# Side-chain variants of a nanobody against a Bacillales ABM domain

The starting design was a nanobody (VHH) set against the strands and adjoining helices of an ABM domain-containing protein from Bacillales.

Target sequence: MNKFGLYTKFTTHEGRRDELAGMLLEAAQGMASVEGCDVYAINIPDEDPTGVWVTEVWNDSSAHQASLSLEEAKSLIQKARPLIAGIEQIKLTTLGGKGI

Starting nanobody: DVQLVESGGGLVQPGGSLRLSCAASGFTSSILAMSWFRQAPGKEREFIGAIIDSFGMTYYADSEKGRFTISRDNSKNTLYLQMNSLRPEDTAVYYCAAGKRWSTDMERVLNYWGQGTLVTVSS

Co-folded model of the target and the binder:
């Protein structure tokens, strides 16, 4: 059963990576109550002091889009905005795998 | 390819309001960010603000004084610029731009540009 996958890279301003990662980890704790979210993992690369990667898998793109309308998501985005210098995303069809 | 077409420009009196539209067509699913710029005669192109698709975030230039509001329609294929309390200094060609990524240096990451729409603010 195919699902919606998403890789997001946030590039932070210098010295702000761990702060953003902490905010995103807090958001991930809230994902336990969000229908349609199978994976929401926060990653930092080994050799990139300004990068934070988020790995997501959702039932479909509509479930992901609905999550962005939640008040908690909006509040997080507003607080995180000053930390972020760049955003890149890759939209994926997730074919399956262990843990999903 | 993505194509961007601006509309809504024209002549307006100082203190007036104007709403610009930018219609996106083509392969728009890869667009992460859409933005407004302007270029007044004899000046460099100036960033106004952007909206980032995945988060609904809007960013405005530090010089922006809160007279302009960026929004999108429900289909996310049309970007708007609401301009209020217009001044002669706002006279410029207004450009819509879009990109597959977002950065604080917006002009360097935007892949697609419209042809512009002229706004003239004159008493």
């Amino acid at each position: 059963m195919n699902k919606f996958g998403l890789y997001t890279k946030f590039t932070t301003h210098e010295g702000r990576r761990d702060e953003l990662a902490g905010m995103l980890l807090e958001a991930a704790q809230g994902m336990a109550s969000v229908e349609g979210c199978d994976v929401y993992a926060i990653n930092i690369p080994d050799e990139d002091p300004t990068g934070v990667w988020v790995t997501e898998v959702w039932n479909d793109s509509s479930a992901h889009q609905a999550s962005l309308s939640l008040e908690e998501a909006k509040s997080l985005i507003q607080k995180a905005r000053p930390l972020i210098a760049g955003i890149e995303q890759i939209k994926l069809t997730t074919l399956g795998g262990k843990g999903i | 390819d993505v194509q961007l077409v601006e509309s809504g420009g024209g002549l307006v009196q100082p203190g007036g309001s104007l709403r610009l539209s930018c219609a996106a067509s083509g392969f728009t699913s890869s667009i992460l960010a859409m933005s407004w710029f302007r270029q007044a005669p004899g000046k460099e192109r100036e960033f106004i603000g952007a909206i980032i698709d995945s988060f609904g975030m809007t960013y405005y230039a530090d010089s922006e004084k809160g007279r302009f509001t960026i929004s999108r329609d429900n289909s996310k294929n049309t970007l708007y610029l609401q301009m209020n309390s217009l001044r002669p200094e706002d006279t410029a060609v207004y450009y819509c731009a879009a990109g597959k990524r977002w950065s604080t240096d917006m002009e360097r990451v935007l892949n697609y540009w419209g042809q512009g729409t002229l706004v003239t603010v004159s008493s």

Residues are numbered sequentially along each chain, not by an antibody scheme. All structures, and every verdict on whether a change helped, harmed or left binding alone, came from computation rather than measurement.

In the binder's CDR3, W102 and T104 formed main-chain hydrogen bonds with target strand residues I87 and A85. From CDR2, F55 reached between the target's strands and helical I77, while M57 and Y59 lay against target R81. CDR1 met the target at I87, Q89 and K91. Each round altered the best design so far, called the parent.

## Contacts from CDR1 and CDR2

Round 1 tested T58V, at a threonine whose backbone was hydrogen-bonded to target R81. By the model, the variant was about as likely to bind as the parent, which was retained. The valine only grazed R81, suggesting that this bond mattered little.

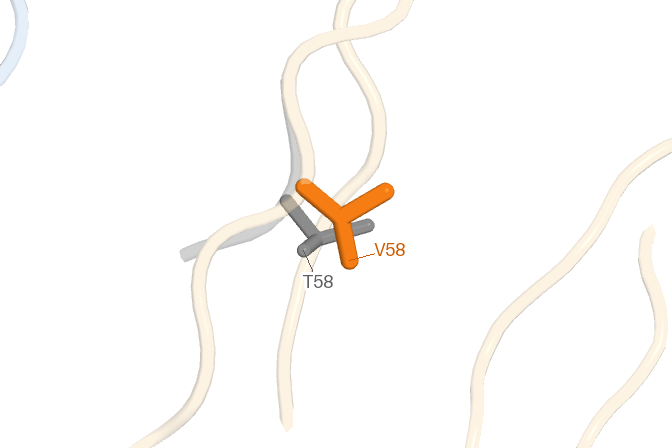
The site of T58V, with the old side chain gray and the new one orange; target residues, when near enough to appear, are blue. These views use one predicted model apiece and draw its polar contacts as dashes; the text counts only contacts that most of the models share.

In round 2, S29R replaced a serine that bonded through its backbone to target K91. Predicted binding was essentially unchanged, and the parent stayed. The arginine made only marginal contact with K91, so this bond too appeared dispensable.

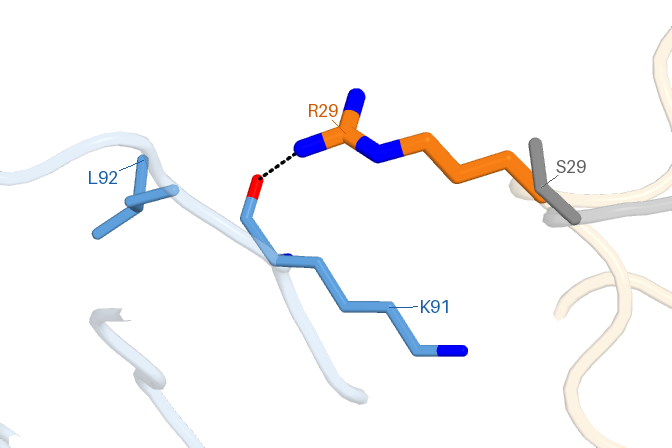
S29R beside target K91 and L92.

Round 3 combined S54G+F55W. The serine had hydrogen-bonded to target Q89, and the phenylalanine had rested against target T8, F10, I77 and I87. The model found binding neither more nor less likely, and the pair was set aside. Glycine brushed target L68, while tryptophan kept F10 and I77. Its larger ring may have offset the lost contacts, but the two effects could not be separated.

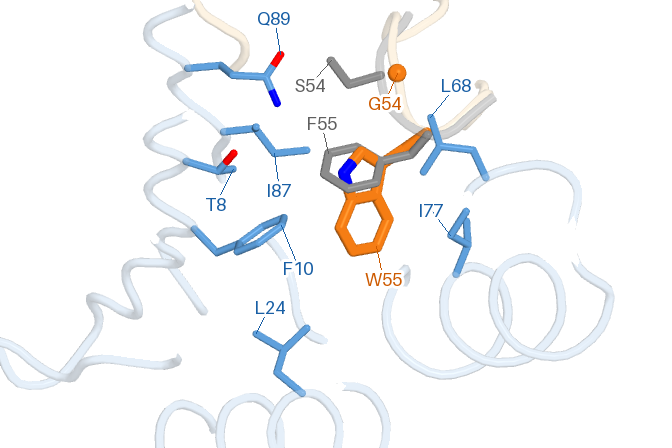
S54G+F55W among target T8, F10, L68, I77, I87 and Q89.

## Along the target strand from A85 to K91

Round 4 introduced W102Y where tryptophan had covered target I84 through I87. The variant was more likely to bind, by the model, and became the parent. Tyrosine gave up I84 but preserved the other contacts and the main-chain bond to I87. A smaller aromatic ring may sit more comfortably over target G86, where the absence of a side chain exposes flat backbone.

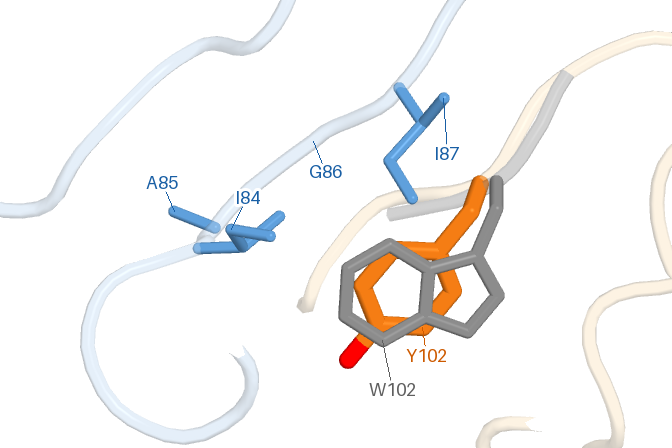
W102Y against target I84, A85, G86 and I87.

Round 5, R101N+Y102V, replaced that tyrosine along with an arginine lying against target E88. Binding became far less likely in the model, and both changes were dropped. The nanobody could no longer be placed reliably. Loss of the ring, of the positive charge near E88, or of both could have been responsible.

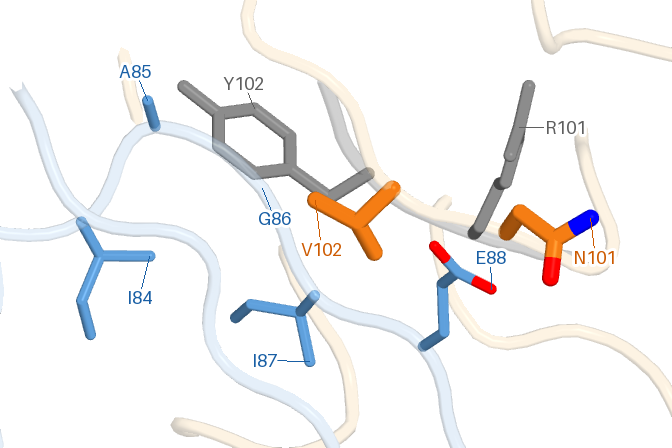
R101N+Y102V laid onto the parent's pose, beside target I84 through E88.

Round 6 repeated S29R, with the serine now only skimming target K91. The computed likelihood of binding held steady, so serine remained. Arginine made similarly faint contact, apparently having little to gain beside another positive residue.

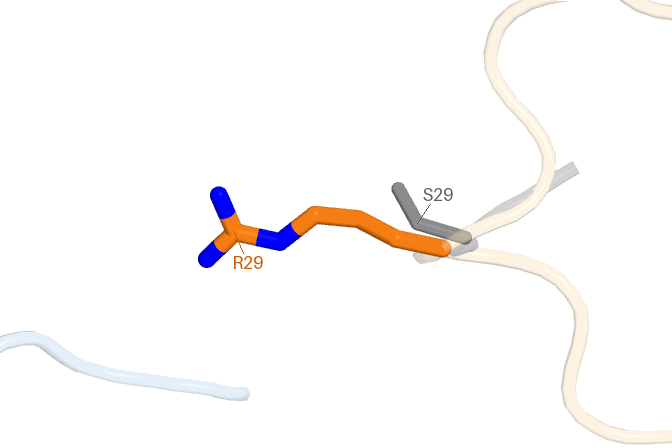
S29R, with no target residue near enough to draw.

## The helix-facing surface and the flanks of CDR3

In round 7, F55Y added a hydroxyl to a ring touching target F10, I77 and I87. The model judged this variant more likely to bind, and it was carried forward. Tyrosine kept those contacts, reached target L68 and hydrogen-bonded to target Q89; binder T58 also regained its backbone bond to target R81. The hydroxyl probably supplied a partner for the polar rim of an otherwise hydrophobic site.

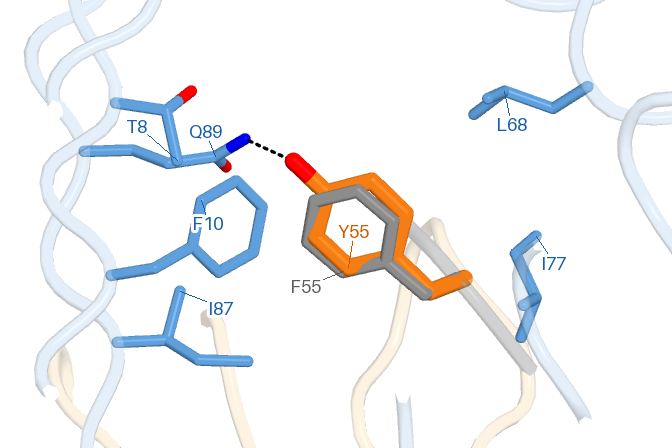
F55Y among target T8, F10, L68, I77, I87 and Q89.

Round 8 made Y59L, at a tyrosine that both leaned on target R81 and hydrogen-bonded to its backbone. Predicted to be far less likely to bind, the variant was discarded. Leucine still touched R81 but could not form the bond, and binder M57 lost contact with target I84. The tyrosine seemed to help anchor this side of CDR2.

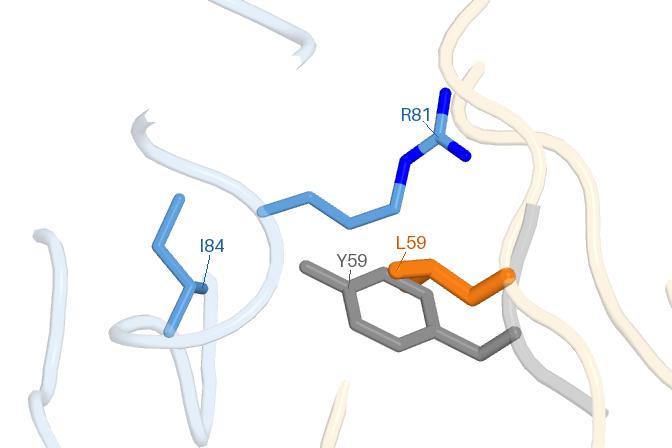
Y59L near target R81 and I84.

Round 9, G99S+R108A, altered CDR3 residues that had no persistent contact with the target. The modelled likelihood of binding rose, and both changes entered the parent. Neither new residue engaged the target consistently, so contacts did not explain the gain. An effect on loop shape was possible, but neither change could be credited alone.

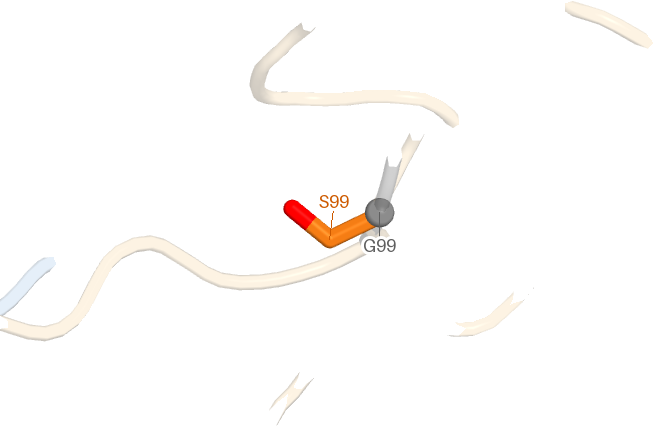
G99S, with no target residue close enough to show.

## The hydrophobic patch around target I87

In round 10, L32E replaced a leucine resting on target I87 and Q89. The model rated binding far less likely, and leucine was kept. Glutamate retained only I87, and binder M57 parted from target I84. Binder D53 gained a salt bridge to target K91, and binder S54 a hydrogen bond to Q89, but these presumably could not repay the cost of placing a charge against a hydrophobic side chain.

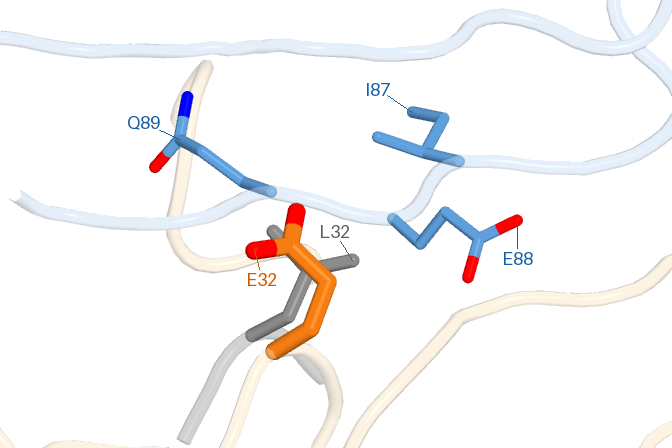
L32E beside target I87, E88 and Q89.

Round 11 applied M57T to a methionine spanning target I77, R81 and I84. This variant was far less likely to bind, by the model, and went no further. Threonine reached only I77, and binder S29, I52 and Y55 lost their respective contacts with target K91, I87 and F10. The short, branched side chain probably left a gap that unsettled the wider interface.

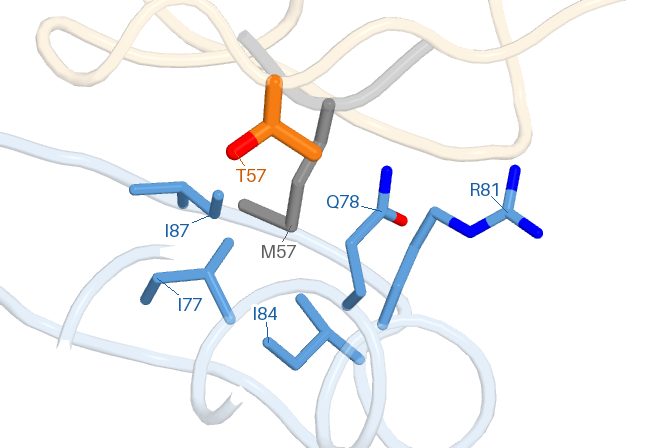
M57T among target I77, Q78, R81, I84 and I87.

Round 12 tested Y102N, removing the ring that lay over target A85, G86 and I87. The predicted chance of binding fell sharply, leaving the parent in place. No dependable binding arrangement emerged. With binder R101 intact this time, the result suggested that a small polar side chain could not stand in for the ring.

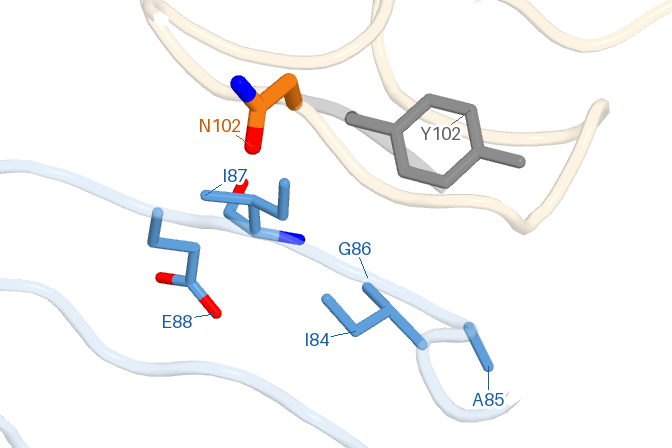
Y102N laid onto the parent's pose, beside target I84 through E88.

In round 13, Y102W returned tryptophan to the same stretch of strand. The model found it far less likely to bind, and tyrosine stayed. Tryptophan kept the strand contacts and recovered target I84, but binder M57 lost I84 and binder I52 lost target I87. The larger ring may have gained its contact at its neighbours' expense.

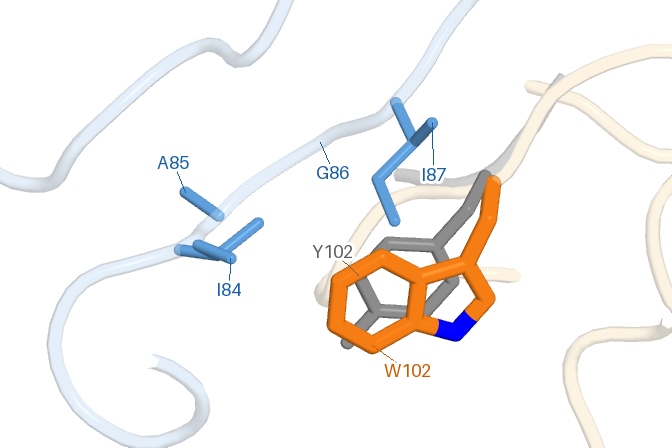
Y102W against target I84, A85, G86 and I87.

Round 14 paired S29Y+L32F, at the serine whose backbone bonded to target K91 and the leucine touching target I87 and Q89. Binding was computed to be much less likely, and neither change was adopted. The new tyrosine scarcely met K91, phenylalanine kept the leucine's partners, and binder Y102 lost target A85. Added bulk at either position may have shifted the nanobody.

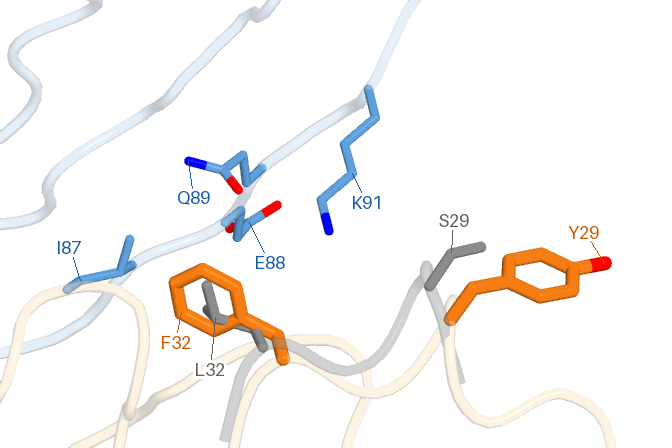
S29Y+L32F near target I87, E88, Q89 and K91.

## CDR2 and its surroundings

Round 15 introduced D53L at an aspartate that lacked any stable target contact in the parent. By the model, the variant was more likely to bind, and it became the new parent. Leucine likewise made no lasting contact, leaving the gain unexplained; removing the charge may have influenced the loop's conformation.

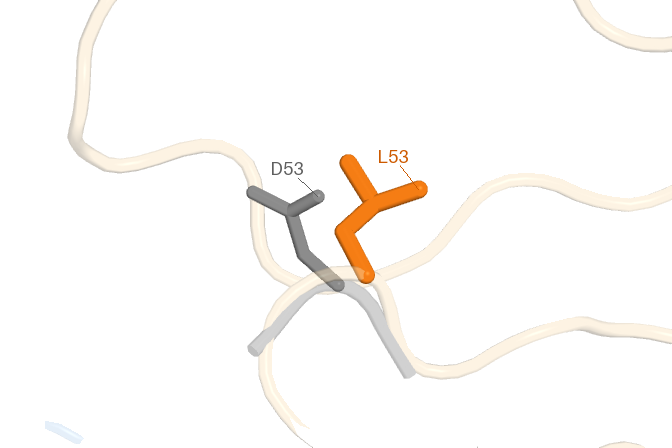
D53L, with no target residue within drawing range.

In round 16, M57W replaced the methionine lying across target I77, R81 and I84. The change made binding far less likely in the model and was rejected. Tryptophan kept those partners and added target F10 and I87, but binder Y55 lost I77. The rigid ring probably competed with Y55 for space that flexible methionine could share.

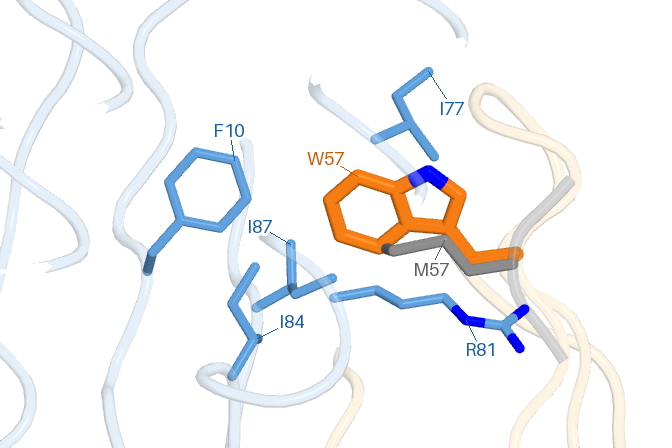
M57W among target F10, I77, R81, I84 and I87.

Round 17 combined S54R+Y59I. The serine had lightly brushed target Q65, L68 and Q89, while the tyrosine had lain against target R81 and bonded to its backbone. The model considered the variant less likely to bind, so the parent stood. Arginine contacted target H64 and L68 and hydrogen-bonded to H64 and, through its backbone, Q65, but approached the like charge of target K91. Isoleucine touched R81 without the bond, and binder Y55 lost target I87. Repulsion or the missing bond could have outweighed the new contacts.

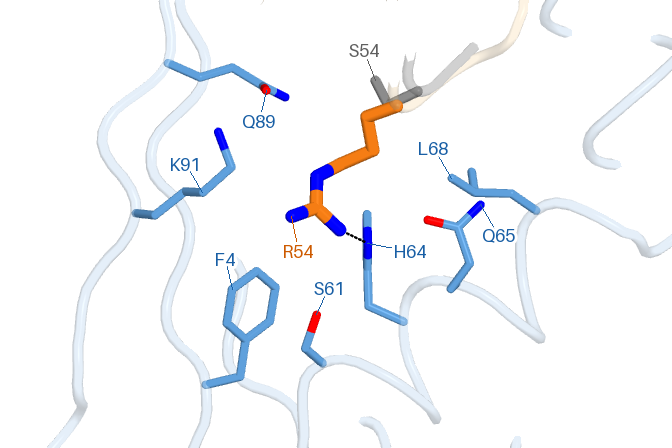
S54R near target H64, Q65, L68, Q89 and K91.

Round 18 made Y102T, at the tyrosine covering target A85 through I87. The variant was predicted to be far less likely to bind and was not kept. Its position on the target was uncertain, as with valine and asparagine here, consistent with a need for an aromatic ring.

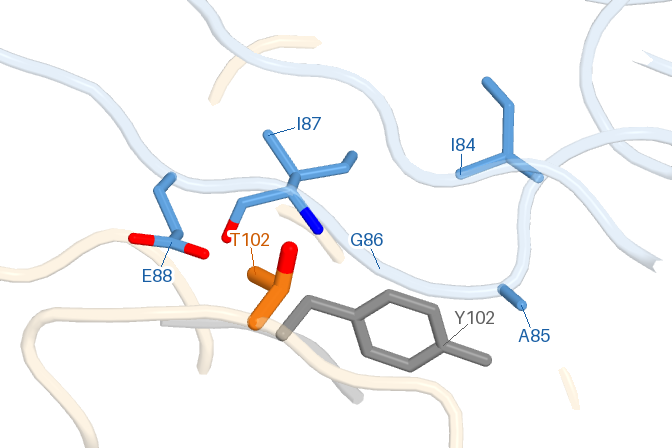
Y102T laid onto the parent's pose, beside target I84 through E88.

## The interface as a whole

The best design carried D53L+F55Y+G99S+W102Y+R108A. By the model, it was far more likely to bind than the start, and its interface was predicted with confidence.

Final nanobody: DVQLVESGGGLVQPGGSLRLSCAASGFTSSILAMSWFRQAPGKEREFIGAIILSYGMTYYADSEKGRFTISRDNSKNTLYLQMNSLRPEDTAVYYCAASKRYSTDMEAVLNYWGQGTLVTVSS

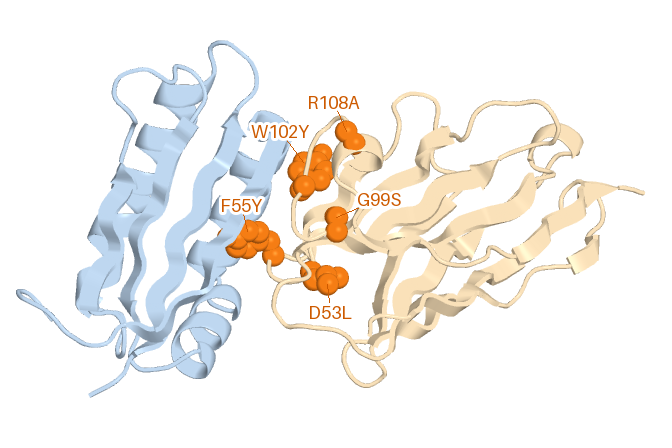
The final complex, with the target pale blue, the binder pale orange and side chains that differ from the start as orange spheres.

Along the target's A85–I87 strand, the predictions favored main-chain pairing by binder residues 102 and 104, with tyrosine at 102 rather than tryptophan or a small side chain. Nearby, binder L32 and I52 gave target I87 hydrophobic cover, and binder R101 formed a salt bridge with target E88, although its contribution was never isolated.

In CDR2, they favored tyrosine at 55, joining hydrophobic contact to a hydrogen bond with target Q89; flexible methionine at 57, spanning target I77, R81 and I84; and tyrosine at 59, bonding to the backbone of R81. Outside direct contact, leucine at binder position 53 and the G99S+R108A pair were preferred, while positions 29 and 58 tolerated arginine and valine respectively.

The predictions argued against a negative charge at binder position 32, paired aromatics at 29 and 32, a much shorter or bulkier residue at 57, and an aliphatic one at 59. At 57 and 102, extra contacts were not favored when they came with losses for neighbouring binder residues.